The target is Group-specific protein from Bacillales.

Target sequence: MSNTLQGNIITGVFDAEASAFEIQKVKSFSTQSVLNKHQCETLYNYLLLHEEDEGGQIITLYDQMPLMLTRQEICSLKKDLENIKKLYQ

Starting nanobody, numbered sequentially along the chain: ELQLVESGGGLVQAGGSLTVSCAASGRPLSDFNMGWSRQAPGKERELVAVIFDSGSLLYADTVKGRFTISRDNAKNTLYLQMNSLKPEDTAMYYCAALFSLETDESYWGQGTQVTVSG

Structure prediction before any mutation:
């Protein structure tokens, strides 16, 4: 529970010992992706650059199902990542 | 650093076939998960097909069995073969190098228009 984050778009568990966020869901899709600090910052910065794109974005997390994100979903995921970013040292 | 230029669009009758191409320069296509998307007037952008850098393929349900994505790494070119075209396939088709945690950037072409009449 204390390690679990249920965001608007992303759900997962922060592993403090590994300093990694273990993604369990993105939107409605289950996944087993892991974000270290650099990867989390990279994704956040990408979303920040594209938060005003009216057509949305298509992203891939590793070689997993591509995610179509509307402009609103980009904003929501960015906010989830702001909370996740705070967990890393 | 990666530039993408689509070509091959045009007018085709329903039931016909058309291949669109995406020429890449600056970086190898094989570094990226590559995809085609499309946007019709008044509609949201739609993912059409992806070829992952691993070679795995993914298609939107609306085009499965009719469209084929492929790439030629030696020519640094991505293709979309479209068969059994329907008026609903009318859209601007965009080539993209998709964001991933490995590449951390995306690149998009300016698009090529495909119009299906009849």
């Amino acid at each position: 529970m204390s390690n679990t984050l249920q965001g608007n778009i992303i759900t997962g568990v922060f592993d403090a010992e590994a300093s990694a966020f273990e993604i369990q869901k993105v939107k409605s899709f289950s996944t087993q992706s892991v974000l270290n600090k650099h990867q989390c910052e990279t994704l956040y910065n990408y979303l920040l650059l594209h938060e005003e794109d009216e057509g949305g974005q298509i992203i891939t997390l590793y070689d997993q199902m591509p995610l179509m994100l509307t402009r609103q979903e980009i904003c929501s995921l960015k906010k989830d990542l702001e909370n996740i970013k705070k967990l890393y040292q | 650093e990666l530039q993408l230029v689509e070509s091959g669009g045009g007018l085709v009758q329903a039931g016909g076939s058309l291949t669109v191409s995406c020429a890449a320069s600056g970086r190898p296509l094989s570094d990226f998960n590559m995809g085609w998307s499309r946007q019709a007037p008044g509609k949201e952008r739609e993912l059409v097909a992806v070829i992952f850098d691993s070679g795995s393929l993914l298609y939107a349900d609306t085009v499965k069995g009719r469209f084929t994505i492929s790439r030629d790494n030696a020519k640094n070119t991505l293709y979309l073969q479209m068969n059994s075209l329907k008026p609903e396939d009318t859209a601007m088709y965009y080539c993209a190098a998709l964001f991933s945690l490995e590449t951390d950037e995306s690149y998009w072409g300016q698009g090529t228009q495909v119009t299906v009449s009849g």

All structures and binding effects described here are computed, not measured.

The first candidate carries p.Phe52Asn/p.Ser100Arg and is predicted to bind the target less well than its parent, the starting design. In the parent, CDR2 Phe52 rests against target Asp63, Gln64 and Pro66, while CDR3 Ser100 only grazes target Thr60. The candidate cannot be placed reliably, so the loss of the ring and the arrival of a long cation remain equally possible causes.

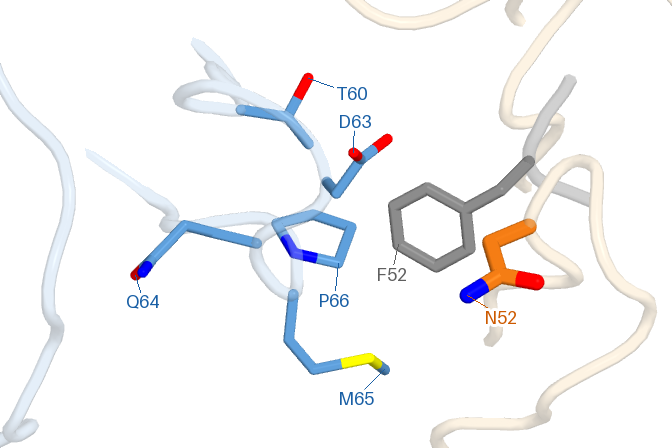
Substitution p.Phe52Asn near target Asp63, Gln64 and Pro66, with the old side chain gray, the new one orange and target residues blue. The close-ups each come from a single predicted structure, whose polar contacts are dashed; the description keeps to bonds found in a majority of the models.

The substitution p.Phe99Val is computed to be unfavorable for binding. Phe99, in CDR3, lies against target Thr42, Leu43, Tyr46 and Ile59, and its backbone hydrogen-bonds to target Thr60. No dependable complex emerges with valine, which is probably too short to span this patch of helix and strand.

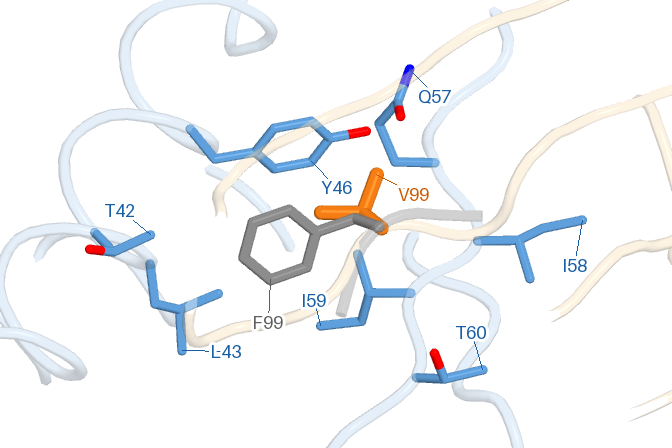
Substitution p.Phe99Val, overlaid on the parent's pose, with target Thr42, Leu43, Tyr46 and Ile59.

If the binder acquires p.Leu98Trp/p.Asp104Ser, the complex is expected to be less stable. In the parent's CDR3, Leu98 contacts target Ile58 and Thr60, and Asp104 contacts target Thr42. Tryptophan may crowd the target strand, but the pose is uncertain and the two effects cannot be separated.

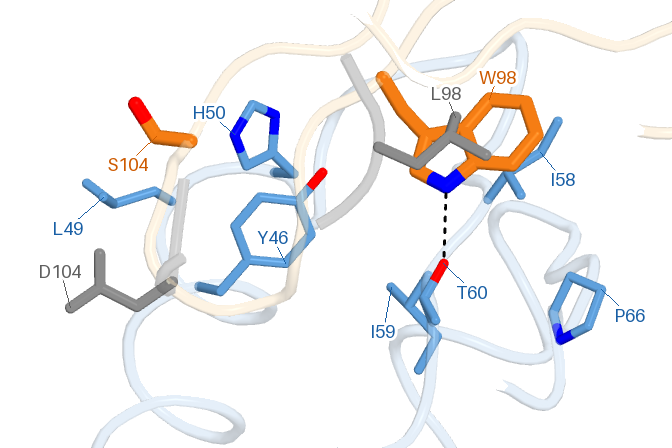
Substitutions p.Leu98Trp/p.Asp104Ser with target Tyr46, Ile58 and Thr60.

Under p.Val50Phe/p.Phe99His, the modelled interface becomes weaker. Val50, in CDR2, originally meets target Pro66, where phenylalanine would need more room. Histidine keeps a ring at binder position 99 but offers a smaller, more polar face to target Leu43 and Ile59. Either could matter, and the candidate's contacts are unresolved.

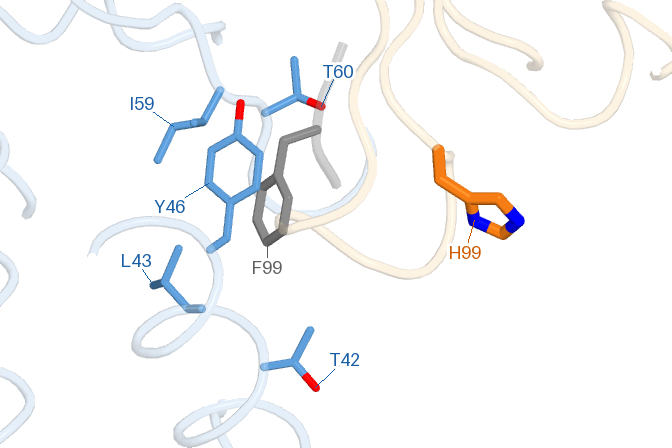
Substitution p.Phe99His, overlaid on the parent's pose, with target Leu43, Tyr46 and Ile59.

Carrying p.Ser100Ile/p.Leu101Trp, the binder is impaired in predicted binding relative to the parent. Ser100 contributes little contact, but its CDR3 neighbor Leu101 nestles among target Leu35, Gln39, Leu61 and Tyr62. Both replacements add bulk that the loop may not accommodate, although there is no trustworthy pose to confirm this.

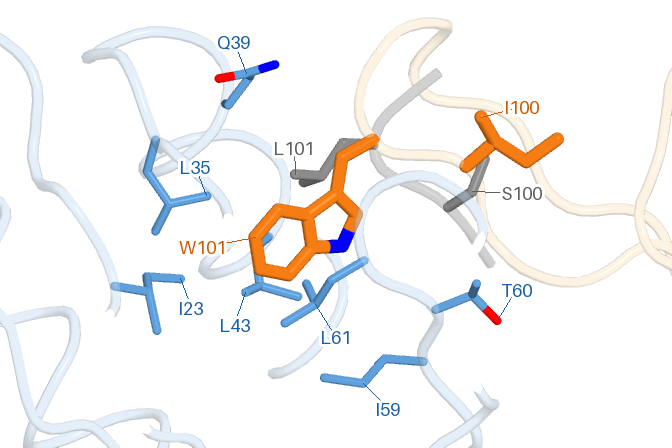
Substitutions p.Ser100Ile/p.Leu101Trp with target Leu35, Gln39, Thr60 and Leu61.

In the p.Ser54Asn/p.Glu102Tyr candidate, the binder's predicted hold on the target is weaker. CDR2 Ser54 and CDR3 Glu102 only brush target Asp63 and Tyr62, respectively, and the candidate has no well-defined placement. These marginal contacts do not explain the result.

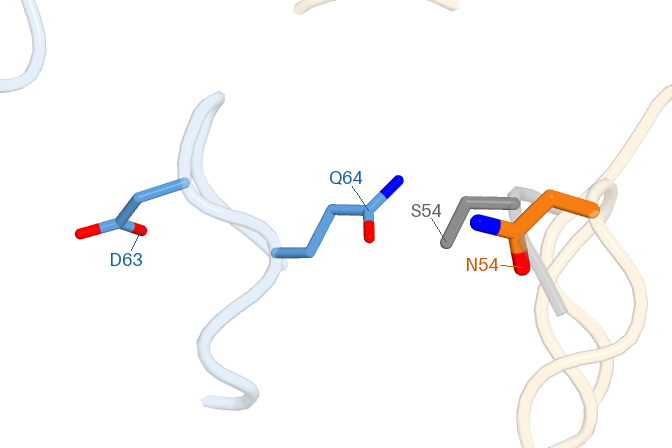
Substitution p.Ser54Asn with target Asp63 and Gln64.

The p.Asn33Asp candidate is predicted to bind worse. Asn33, in CDR1, hydrogen-bonds to target Thr60. Aspartate has nearly the same shape, but gives up the amide's hydrogen-bond donor and brings negative charge toward target Asp63. Either might account for the loss, though the new geometry is uncertain.

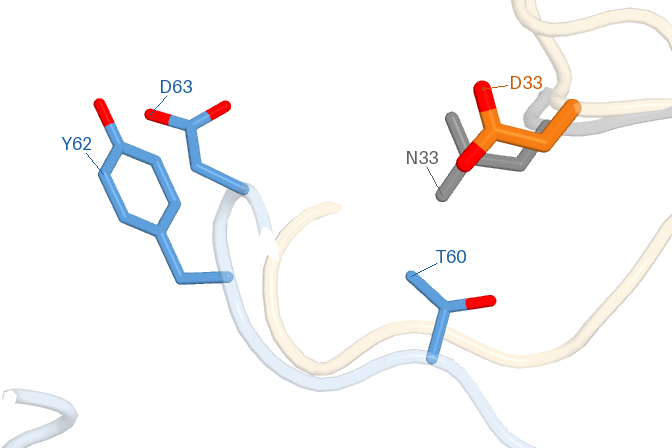
Substitution p.Asn33Asp with target Thr60, Tyr62 and Asp63.

The computed effect of p.Leu101His on binding is unfavorable. The binder's leucine occupies a largely nonpolar site that includes target Leu35, Leu61 and Tyr62. The histidine variant yields no reliable pose; presumably a flat, polar ring fits this site poorly and is costlier to bury.

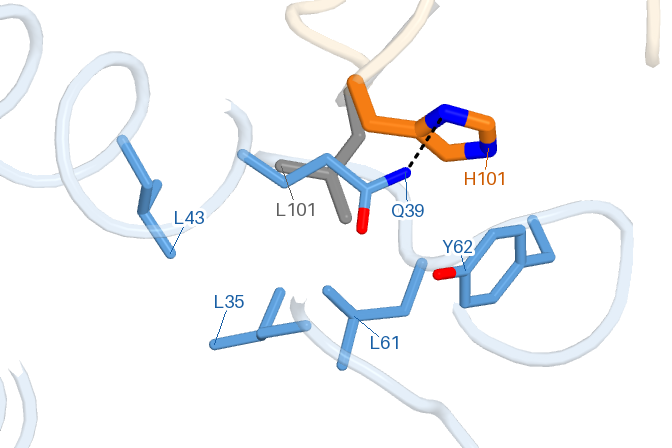
Substitution p.Leu101His with target Leu35, Gln39, Leu61 and Tyr62.

With p.Ser100Tyr in the binder, the complex is expected to lose stability. Serine scarcely reaches target Thr60, and the contacts of tyrosine cannot be assigned. Since this position lies between binder Phe99 and Leu101, a large ring may disturb the seating of both.

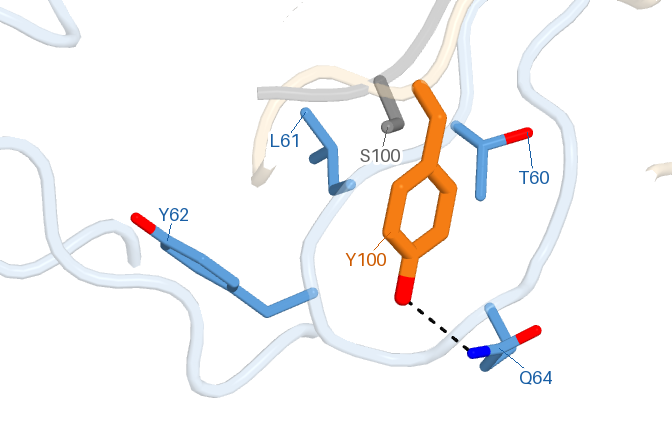
Substitution p.Ser100Tyr with target Thr60, Leu61 and Tyr62.

Under p.Asn33Gln/p.Leu58Lys, the predicted interface becomes neither stronger nor weaker. The longer amide at binder position 33 hydrogen-bonds to target Asp63 instead of Thr60. In CDR2, Lys58 keeps leucine's contact with target Pro66, plausibly through its aliphatic stem. The exchanges appear to balance, and the starting design remains the parent.

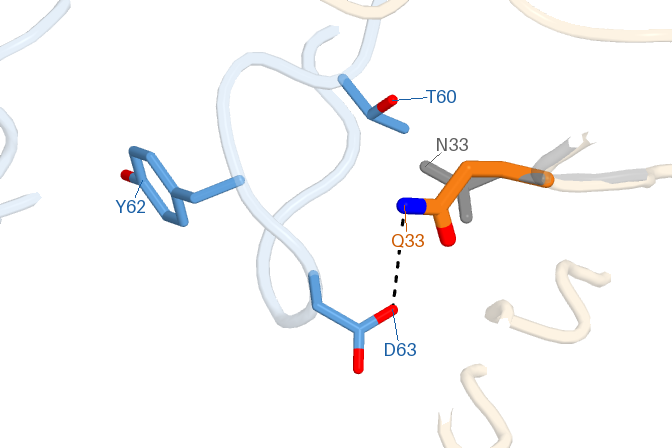
Substitution p.Asn33Gln with target Thr60 and Asp63.

Carrying p.Asp104Gly, the binder is improved in predicted binding. Aspartate lies against target Thr42, whereas glycine only skims Thr42 and Tyr46. Elsewhere, binder Leu47 gains contact with target Met68, and binder Val50 loses target Pro66. Removing the carboxylate may spare the cost of partly burying a charge against the helix, or glycine may let CDR3 settle more comfortably. This candidate becomes the parent.

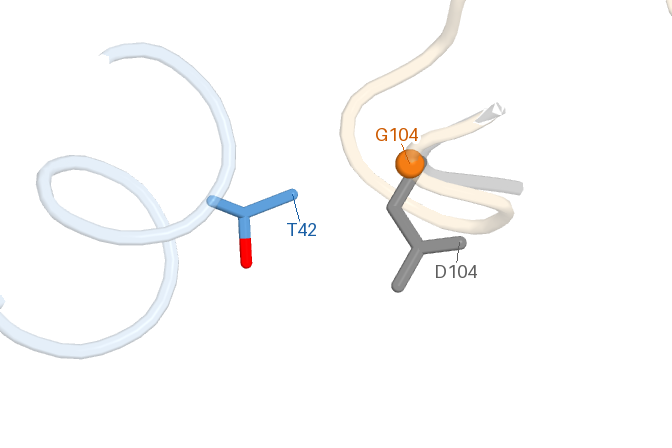
Substitution p.Asp104Gly with target Thr42.

In the p.Leu98Ala candidate, the modelled hold on the target is much weaker. Binder Leu98 covers target Ile58 and Thr60, a surface that a methyl group is unlikely to reach. No credible pose is obtained, but the size of the loss suggests that this nonpolar cover is central to the interface.

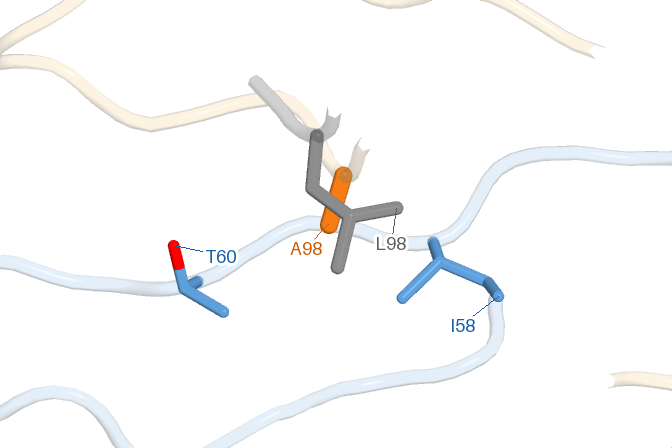
Substitution p.Leu98Ala with target Ile58 and Thr60.

The p.Phe52Tyr/p.Asp53Arg candidate is predicted to bind better. In the current parent, Phe52 contacts target Thr60, Asp63 and Gln64. Tyrosine stays against the first two and hydrogen-bonds to the Gln64 backbone. Replacing CDR2 Asp53 removes a negative charge close to target Asp63, although arginine finds no lasting partner. Binder Leu58 also gains target Met65, while binder Leu47 loses Met68. The new bond and the relief of repulsion may both help, but neither is isolated. Both substitutions are carried forward.

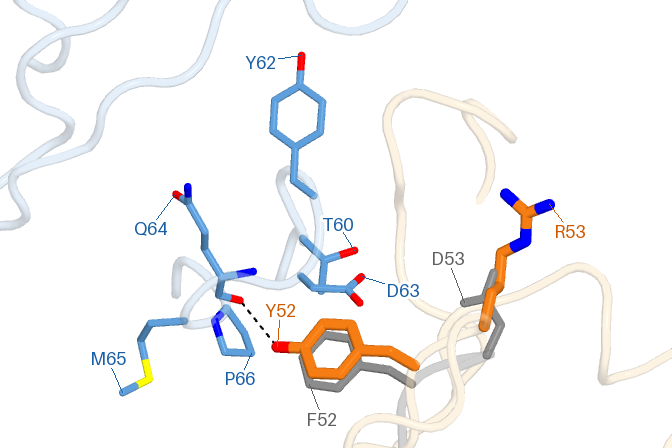
Substitutions p.Phe52Tyr/p.Asp53Arg with target Thr60, Asp63 and Gln64.

The substitution p.Leu58Phe is computed to be favorable. Like leucine, phenylalanine lies against target Met65 and Pro66, and binder Asn33 now also nestles against target Thr60. With its partners unchanged, the gain probably reflects how well a broad aromatic face fits methionine and the proline ring. This candidate is the new parent.

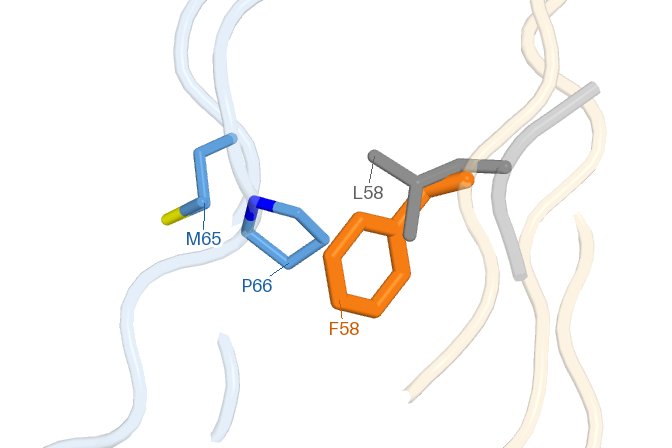
Substitution p.Leu58Phe with target Met65 and Pro66.

If the binder acquires p.Leu98Asn, the complex is expected to be far less stable. Asparagine still meets target Ile58 but loses leucine's contact with Thr60. The two residues are similar in size, so the position appears to need nonpolar character as well as volume: an amide is a poor partner for isoleucine.

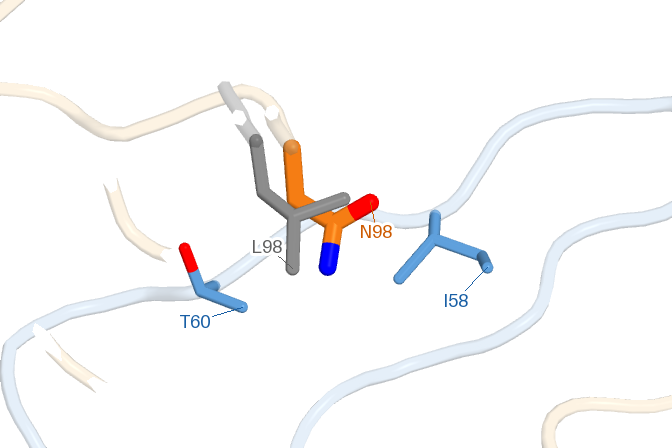
Substitution p.Leu98Asn with target Ile58 and Thr60.

Under p.Tyr52Asn, the modelled interface weakens. The parent's Tyr52 lies against target Thr60, Tyr62 and Asp63 and bonds to the Gln64 backbone. Asparagine keeps that bond and adds one to Asp63, while binder Leu101 gains a main-chain hydrogen bond with target Leu61. However, position 52 no longer covers Thr60 or Tyr62, and the extra bonds apparently cannot make up for the ring.

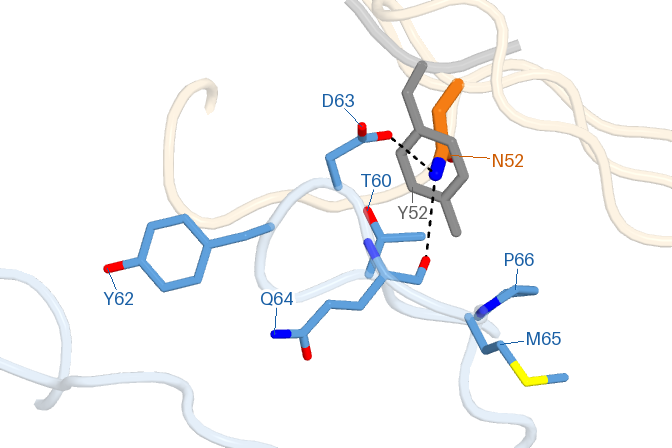
Substitution p.Tyr52Asn with target Thr60, Tyr62, Asp63 and Gln64.

Carrying p.Phe58Tyr, the binder is essentially unchanged in predicted binding. Either ring rests on target Met65 and Pro66, and the hydroxyl gains no hydrogen bond to the target. The aromatic face seems to be what matters, and the parent keeps Phe58.

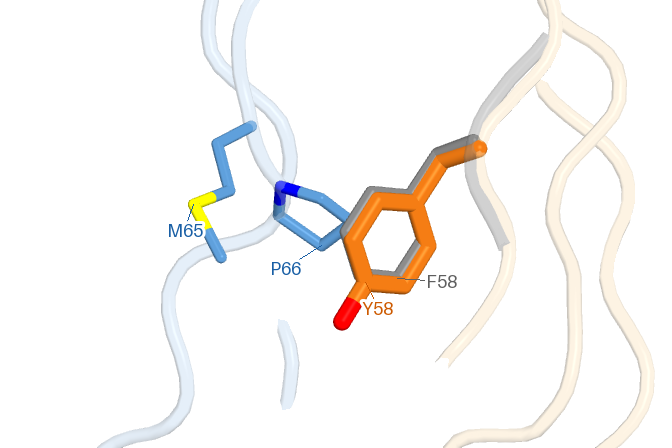
Substitution p.Phe58Tyr with target Met65 and Pro66.

In the p.Tyr52Lys/p.Glu105Ala candidate, the predicted hold on the target is much weaker. Lys52 forms a salt bridge with target Asp63 and hydrogen-bonds to the backbones of Asp63 and Gln64, but gives up tyrosine's contacts with Thr60 and Tyr62. CDR3 position 105 only grazes target Tyr46 before and after, and framework Arg45 gains target Gly55. Charge pairing seems a poor replacement for the ring, though Ala105 may share responsibility.

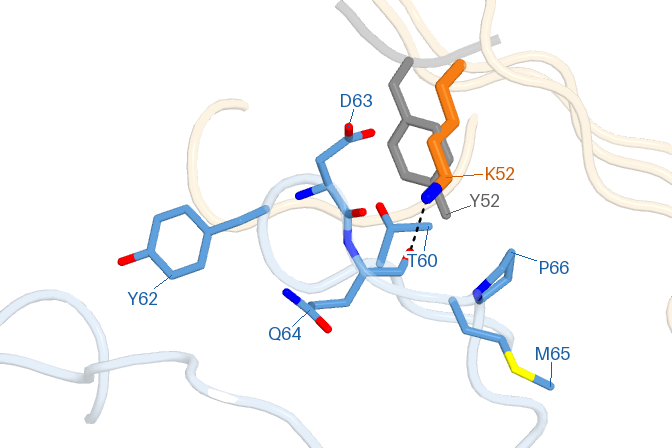
Substitution p.Tyr52Lys with target Thr60, Tyr62, Asp63 and Gln64.

The p.Tyr52Asn/p.Ser106Tyr candidate is predicted to bind far worse. Here Asn52 makes only glancing contact with target Thr60, Asp63 and Gln64. In CDR3, Tyr106 still touches target Tyr46 but loses serine's hydrogen bond to it, reaching and bonding to target His50 instead. Binder Arg53 gains a salt bridge with target Asp63, and binder Leu101 gains target Leu43. Against this, binder Asn33 and Leu98 no longer press on target Thr60, and binder Ser54 loses its bond to Asp63. The loss exceeds that of p.Tyr52Asn alone, suggesting that Tyr106 adds a penalty in this setting.

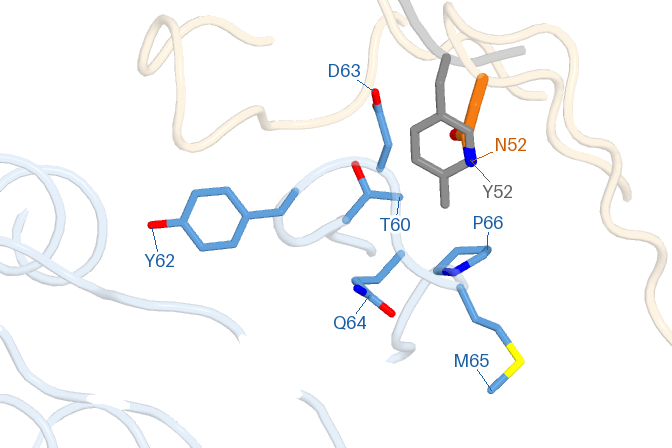
Substitution p.Tyr52Asn, in the paired candidate, with target Thr60, Asp63 and Gln64.

The best design overall carries p.Phe52Tyr/p.Asp53Arg/p.Leu58Phe/p.Asp104Gly. It is predicted to bind far better than the starting design, and its interface is modelled with moderate confidence.

Final sequence: ELQLVESGGGLVQAGGSLTVSCAASGRPLSDFNMGWSRQAPGKERELVAVIYRSGSLFYADTVKGRFTISRDNAKNTLYLQMNSLKPEDTAMYYCAALFSLETGESYWGQGTQVTVSG

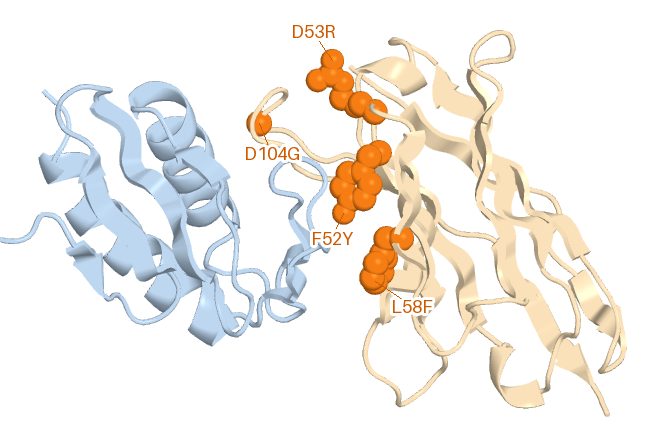
The whole final complex, with the target pale blue, the binder pale orange and side chains that differ from the start as orange spheres.

The predictions favor a binder with a hydrophobic CDR3 core: Leu98 over target Ile58 and Thr60, Phe99 between the target helix and strand, and Leu101 against target Leu35, Leu61 and Tyr62. Small residues are preferred around this core, namely serine at 100, glycine at 104 and probably serine at 106, which hydrogen-bonds to target Tyr46. Along the target loop from Thr60 to Pro66, they favor a neutral amide at binder position 33, tyrosine at 52 together with arginine in place of aspartate at 53, and either phenylalanine or tyrosine at 58.

They disfavor smaller or more polar side chains in the core, a bulky residue at binder position 100, and acidic groups near target Asp63. They also weigh against trading the ring at binder position 52 for extra hydrogen bonds or a salt bridge, since polar contacts there appear most useful when the aromatic packing is preserved.